The target is a putative HTH-type transcriptional regulator from Desulfovibrionaceae.

Target sequence: MDGTELVMVPLVQARLAAGSGSFESSGEVNGRYAFRNEFLSRRGNPAQMVLMRVAGDSMEPKIENDDTVLIDQSQREPRPGQVYAIGVEDMVYLKMIDTLPGKMLLKSYNPAYPPIEVDIEGDLVHGVRIIGHVVWVGRELP

Starting minibinder sequence: ELDISEEEARDQLEALKSLFSDRLGKFRSPDIDYEVLSIDGYPKVRFYKDGERILESELLDRR

Computed backbone of the complex, before any changes:
């Protein structure tokens, strides 16, 4: 039954619930989409994965407006050169993360957006938090 | 370096079919082709309809 194991992944809004690190779910999820369990399991923890529609151009051309990204919320440990979903207040942004001694550098692929330095001391998560690892992107073209 | 398997490519194709079933449902024919390629070290999959690119996907979690 290998090819028949499917995981339904919810499409969520690019917003966080007030005062938490959880995606906003006050309304309904915007759909659920089938992914093969083996595919997701090679990427991370399928039970912690969501899909999110991208709004904006900060990661262009690598990730474009209206793209759909797959985010694994079980992976919040920063690794250099990887793309992460980052929570700032109630908004979700996509950034690449590079590490520096005692700091993280949050970079947009689009050079019009300057890098942001974040101290990774004990207080680093105030106002900024890593939501999950962006492991895949799907794109529909006009 | 890129580590693309045929299994990874097929899984991405199936994911695109699920996400964009309305788009692909309108193109239920042998007119849809795909290719697997490497861009900047990341594997990409592209769907084409009549030679025009209509969908694509990319793994972003290189190991």

All structures and effects on binding here are computed predictions, not measurements.

## Variant 1

Q: What happens on changing the binder's arginine 53 to leucine, in strand 3?

A: Predicted binding is about the same, so the starting sequence remains the working design. Both side chains rest against target Leu141, suggesting that this contact needs no charge.

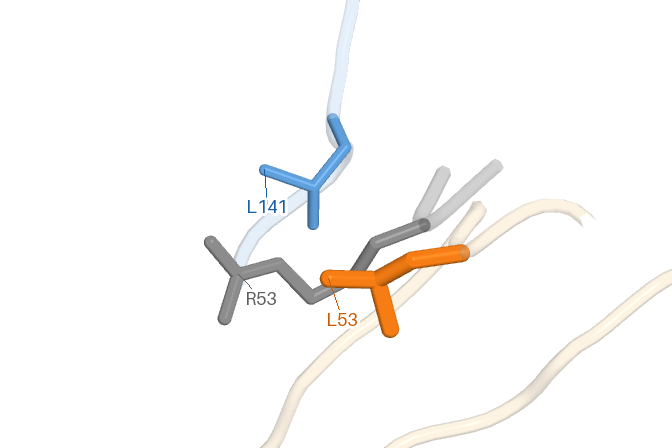
Arginine 53 to leucine beside target Leu141, with the old side chain gray, the new one orange and target residues blue. These views use one predicted model apiece and draw its polar contacts as dashes; the text counts only contacts that most of the models share.

## Variant 2

Q: What follows from changing loop phenylalanine 20 to tyrosine and strand 1 isoleucine 39 to phenylalanine?

A: The variant is predicted to bind far worse and is dropped. Binder Phe20 lay against target Gly138, Arg139 and Glu140, while Ile39 had no steady contact. The added hydroxyl may fit poorly, but there is no reliable pose, and neither replacement is tested alone.

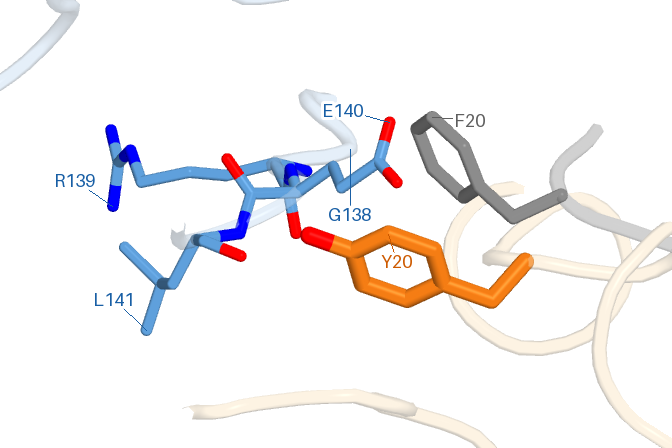
Phenylalanine 20 to tyrosine, overlaid on the earlier pose near target Gly138, Arg139 and Glu140.

## Variant 3

Q: How does the binder respond to glutamate 58 to aspartate, in strand 3?

A: The predicted loss is large, and Glu58 stays. It made a salt bridge with target Lys62 and a backbone hydrogen bond with Val137. Aspartate, shorter and less suited to strands, may disturb that backbone pairing.

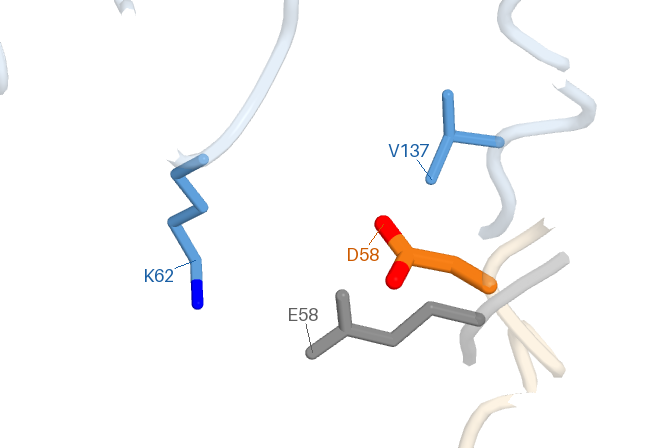
Glutamate 58 to aspartate, overlaid on the earlier pose near target Lys62 and Val137.

## Variant 4

Q: What about leucine 19 to isoleucine in helix 1, with isoleucine 39 to phenylalanine in strand 1?

A: This variant is predicted to bind better and becomes the working design. Binder Ile19 keeps leucine's contacts with target Tyr33, Thr68 and Trp136 and adds Phe35 and Leu51, while the binder's new Phe39 reaches target Lys62. Fuller nonpolar packing may explain the gain, though other contacts shift and neither replacement can take sole credit.

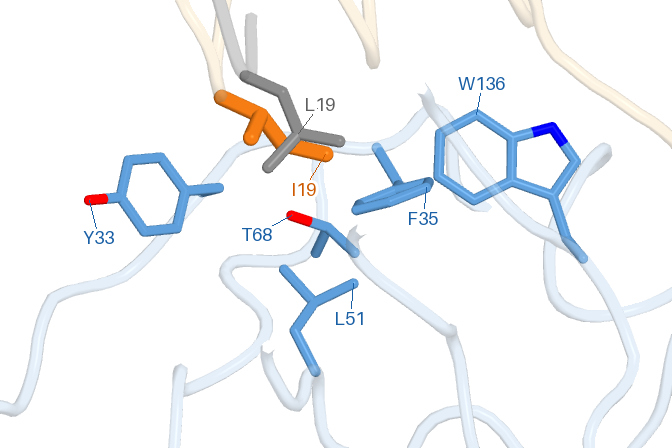
Leucine 19 to isoleucine among target Tyr33, Phe35, Leu51, Thr68 and Trp136.

## Variant 5

Q: In strand 2, what is the effect of tyrosine 42 to aspartate?

A: Binding is predicted to be far worse, so Tyr42 is kept. It formed a hydrogen bond to the backbone of target Gly81, which the short, charged aspartate probably cannot reproduce.

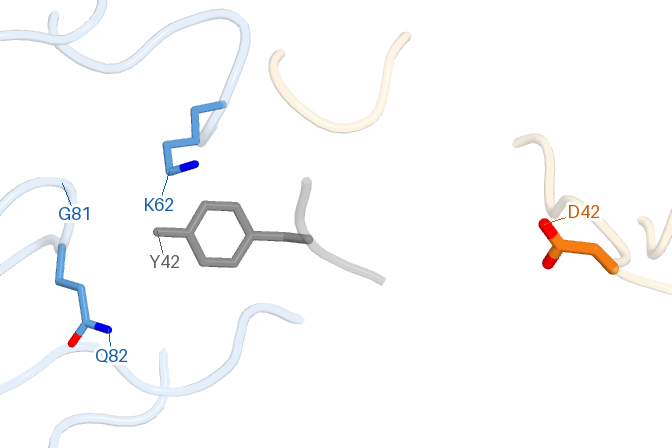
Tyrosine 42 to aspartate, overlaid on the earlier pose near target Lys62, Gly81 and Gln82.

## Variant 6

Q: How does leucine 55 to alanine, in strand 3, fare?

A: It brings a large predicted loss and is set aside. Binder Leu55 leaned on target Glu140, and the variant cannot be placed reliably. Reduced packing may be the cost in this particular sequence.

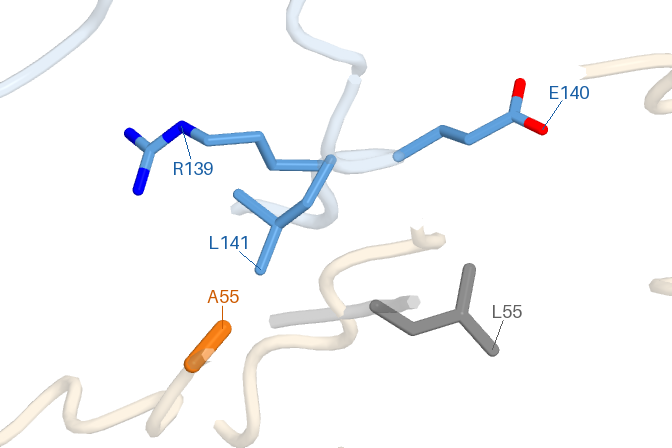
Leucine 55 to alanine, overlaid on the earlier pose near target Arg139, Glu140 and Leu141.

## Variant 7

Q: What comes of combining serine 18 to aspartate in helix 1, glutamate 56 to glycine in strand 3 and loop leucine 60 to methionine?

A: The combination is predicted to bind far worse and is discarded. Binder Ser18 hydrogen-bonded to the backbone of target Ala34. Binder Glu56 held target Arg139 by backbone pairing and a salt bridge, and Leu60 nestled against target Ile63, Val134, Val135 and Val137. Flexible glycine could loosen the strand, but any of the three may contribute.

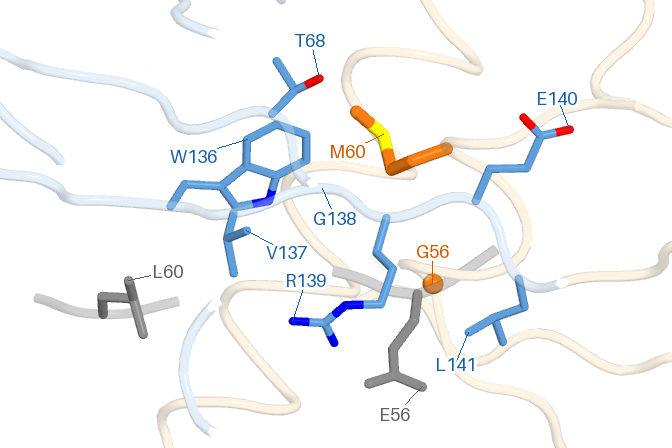
Leucine 60 to methionine and glutamate 56 to glycine, overlaid on the earlier pose along target Trp136 to Leu141.

## Variant 8

Q: What results from glutamate 7 to glutamine in helix 1, aspartate 33 to serine in strand 1 and leucine 55 to alanine in strand 3?

A: The result is a predicted gain, and all three enter the working design. Binder Gln7 removes a negative charge near target Glu38, plausibly easing repulsion. Binder position 33 has no steady contact either way, and Ala55 only grazes target Arg139, Glu140 and Leu141. Since Ala55 alone gave a large predicted loss, its companions apparently compensate, though the contacts do not show how.

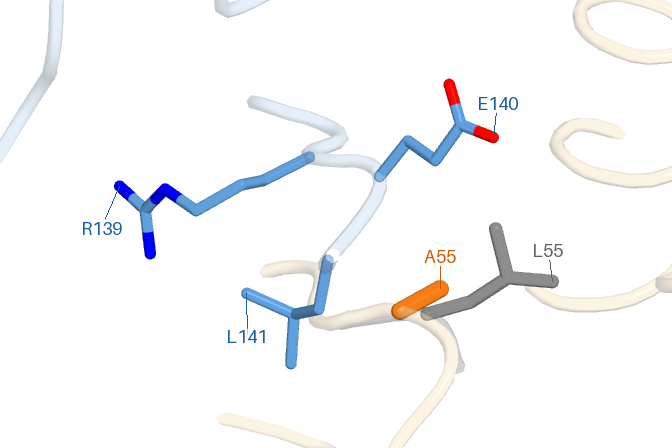
Leucine 55 to alanine beside target Arg139, Glu140 and Leu141.

## Variant 9

Q: What if strand 2 tyrosine 42 to aspartate accompanies two loop replacements, aspartate 22 to glutamate and arginine 62 to alanine?

A: Predicted binding is far worse, and none is kept. Binder Asp22 had no steady contact, while Tyr42 and Arg62 only brushed the target around Gln82, so the contacts explain little. Asp42 is the likeliest cause, given variant 5.

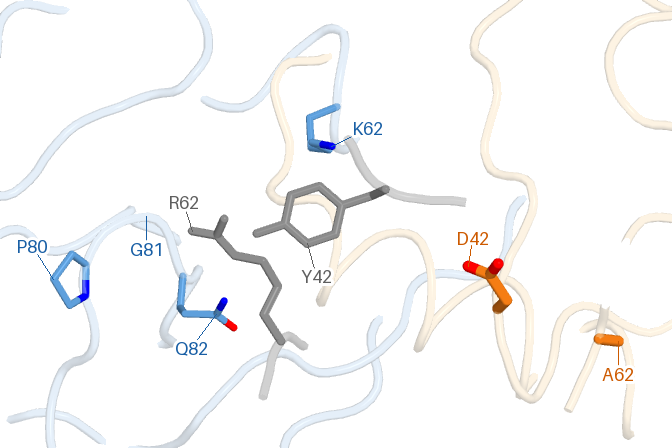
Arginine 62 to alanine and tyrosine 42 to aspartate, overlaid on the earlier pose near target Lys62, Gly81 and Gln82.

## Variant 10

Q: How does the binder take aspartate 11 to tyrosine in helix 1, plus phenylalanine 20 to glutamate and aspartate 61 to tyrosine in loops?

A: A large predicted loss rules the set out. Binder Asp11 formed salt bridges with target Arg36 and Arg42, and Asp61 with target Arg43, while Phe20 touched target Glu140. Losing those bridges and placing an acid beside Glu140 could both hurt.

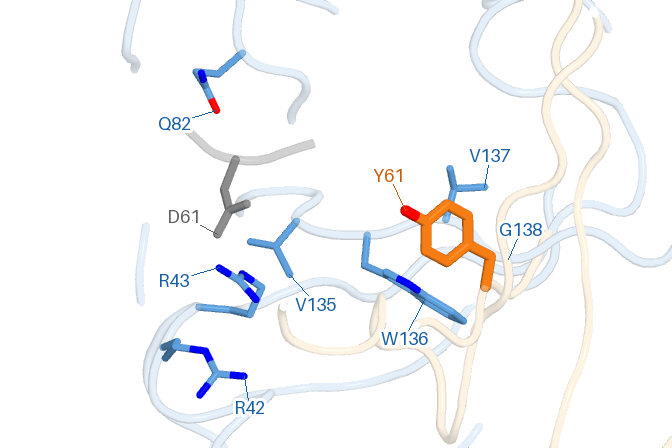
Aspartate 61 to tyrosine, overlaid on the earlier pose near target Arg42, Arg43 and Val135.

## Variant 11

Q: What do glutamine 12 to glutamate in helix 1 and loop aspartate 40 to alanine do together?

A: The variant is predicted to bind far worse and is rejected. Binder Gln12 lay against target Phe39 and Trp136, hydrogen-bonding to the latter, and Asp40 hydrogen-bonded to target Tyr109. Burying a charge among aromatic rings, losing the Tyr109 bond, or both may be responsible.

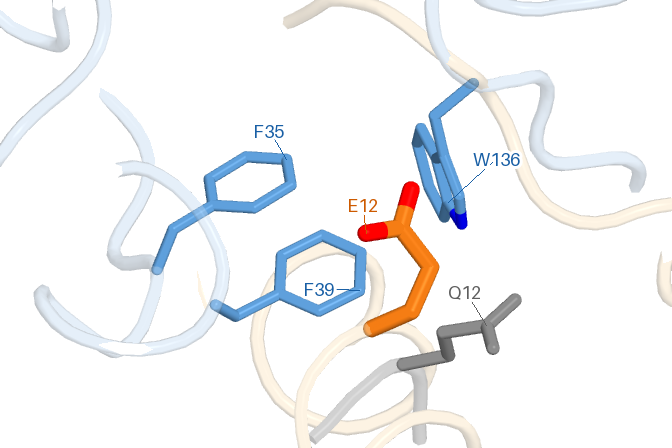
Glutamine 12 to glutamate, overlaid on the earlier pose near target Phe35, Phe39 and Trp136.

## Variant 12

Q: What is the outcome of glutamate 56 to threonine, in strand 3?

A: It is a large predicted loss, so Glu56 remains. That residue made a backbone hydrogen bond and a salt bridge with target Arg139 and touched Leu141. Threonine suits strands, so the missing charge and reach seem the likelier problem.

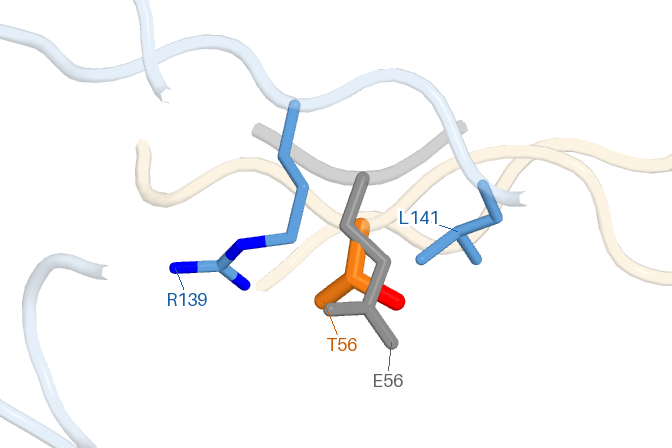
Glutamate 56 to threonine, overlaid on the earlier pose near target Arg139 and Leu141.

## Variant 13

Q: Where helix 1 meets its loop, what follows isoleucine 19 to alanine with phenylalanine 20 to tyrosine?

A: The variant is predicted to bind far worse, and both replacements are dropped. Alanine probably leaves a gap where binder Ile19 met target Tyr33, Leu51 and Trp136. Binder Tyr20, replacing a ring beside target Glu140, also appeared in variant 2 and may share the blame.

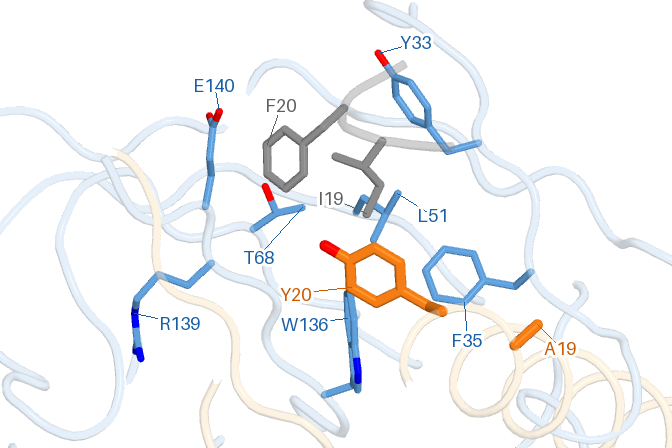
Phenylalanine 20 to tyrosine and isoleucine 19 to alanine, overlaid on the earlier pose near target Tyr33, Leu51, Trp136 and Glu140.

## Variant 14

Q: How does isoleucine 54 to lysine, in strand 3, turn out?

A: Predicted binding falls sharply, and Ile54 is retained. Its contact was a backbone hydrogen bond with target Leu141, which lysine could also make. The contacts therefore leave the loss unexplained, though isoleucine may support the binder's own fold.

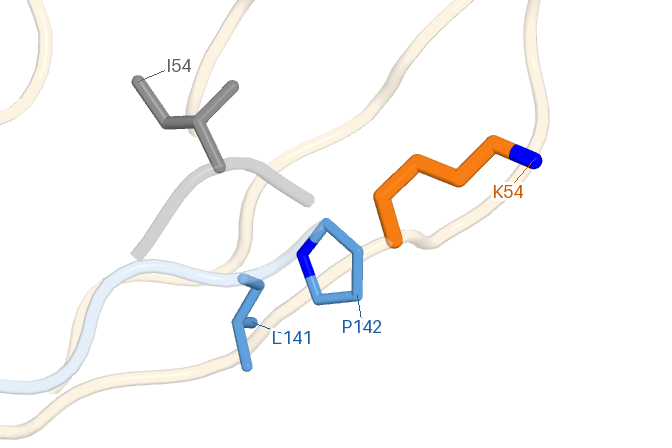
Isoleucine 54 to lysine, overlaid on the earlier pose near target Leu141 and Pro142.

## Variant 15

Q: What happens with glutamate 58 to isoleucine, in strand 3?

A: The variant is predicted to bind better and becomes the working design. Binder Ile58 gives up the salt bridge to target Lys62 but keeps the backbone bond to Val137 and now packs against that valine. Alongside the aspartate result, this suggests that strand preference and nonpolar contact matter more here than charge.

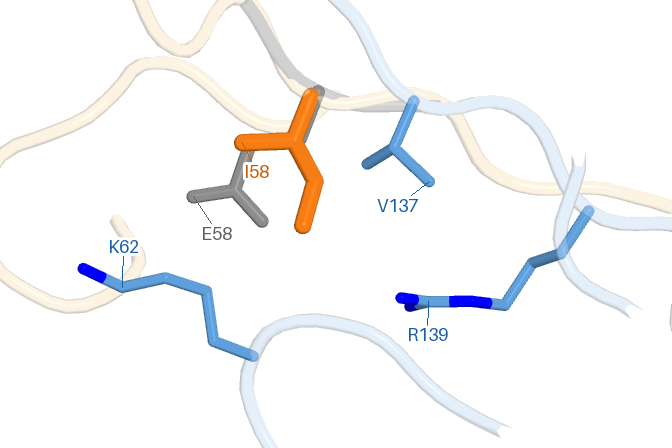
Glutamate 58 to isoleucine beside target Lys62, Val137 and Arg139.

## Variant 16

Q: In helix 1, what does leucine 16 to lysine do?

A: It causes a large predicted loss and is not kept. Binder Leu16 sat against target Trp136 and Gly138, where lysine would probably bury an unpaired charge.

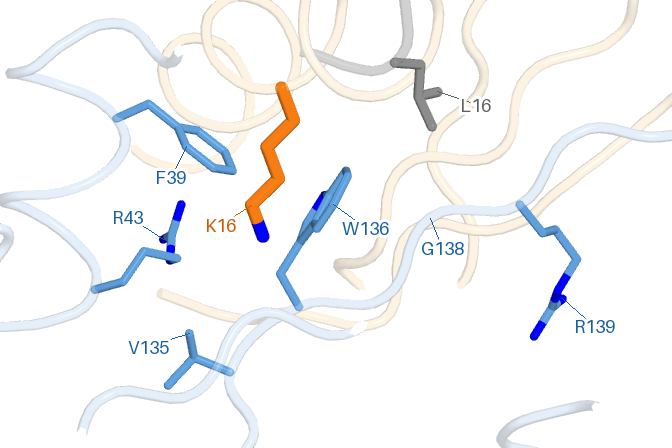
Leucine 16 to lysine, overlaid on the earlier pose near target Trp136 and Gly138.

## Variant 17

Q: What about glutamine 7 to glutamate in helix 1, with arginine 53 to lysine and serine 57 to alanine in strand 3?

A: Predicted binding is essentially unchanged, and the working design stands. Binder Lys53 and Ala57 preserve the contacts with target Leu141 and Trp136, respectively. Binder Glu7 again lies near target Glu38 but also forms a salt bridge with Arg36, perhaps offsetting the repulsion.

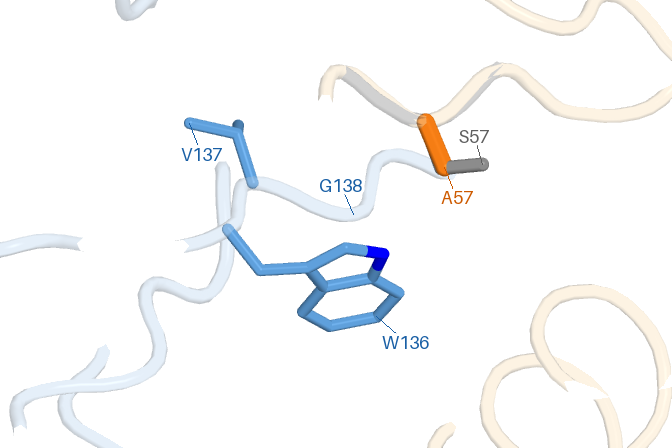
Serine 57 to alanine beside target Trp136, Val137 and Gly138.

## Variant 18

Q: How does glutamate 56 to tryptophan, in strand 3, affect the binder?

A: It is predicted to bind far worse, so Glu56 stays. Tryptophan offers bulk but cannot replace the salt bridge to target Arg139. As with threonine, losing the acid is a plausible cause.

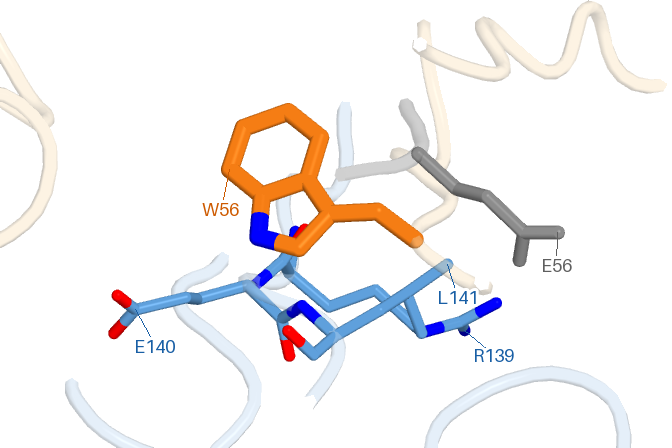
Glutamate 56 to tryptophan, overlaid on the earlier pose near target Arg139, Glu140 and Leu141.

## The resulting design

The best design is variant 15, which is predicted to bind far better than the start. It carries Gln7, Ile19, Ser33, Phe39, Ala55 and Ile58.

Final sequence: ELDISEQEARDQLEALKSIFSDRLGKFRSPDISYEVLSFDGYPKVRFYKDGERIAESILLDRR

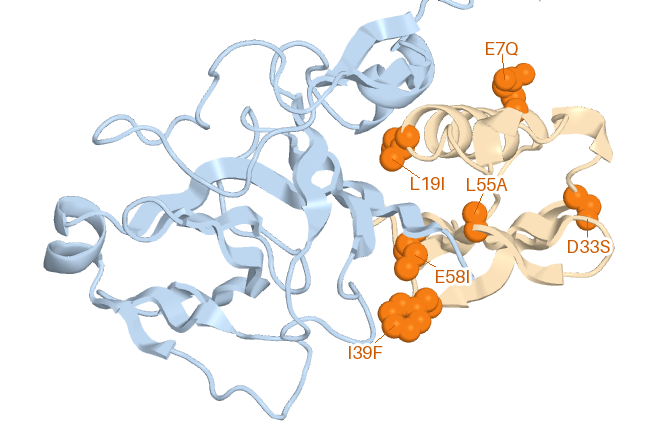
The final complex, with the target pale blue, the binder pale orange and side chains that differ from the start as orange spheres.

The predictions favor a binder that pairs a strand with the target backbone from Val135 to Leu141 and lays a helix over the patch around target Trp136. On the helix, they favor nonpolar Leu16 and Ile19 beside neutral Gln12, followed by Phe20. Along the strand and its loop, they favor isoleucine at 54 and 58, glutamate at 56 facing target Arg139, and Leu60 against the target's valines. Binder Asp11 and Asp61 meet target Arg36 and Arg43, and binder Tyr42 reaches target Gly81.

Binder position 53 tolerates change, while alanine at 55 depends on the rest of the sequence. The predictions argue against lysine at 16 or 54, aspartate at 42 or 58, and removing the acid at 56. Tyrosine at 20 and alanine at 19 also look unfavorable, though they were tested only in combinations.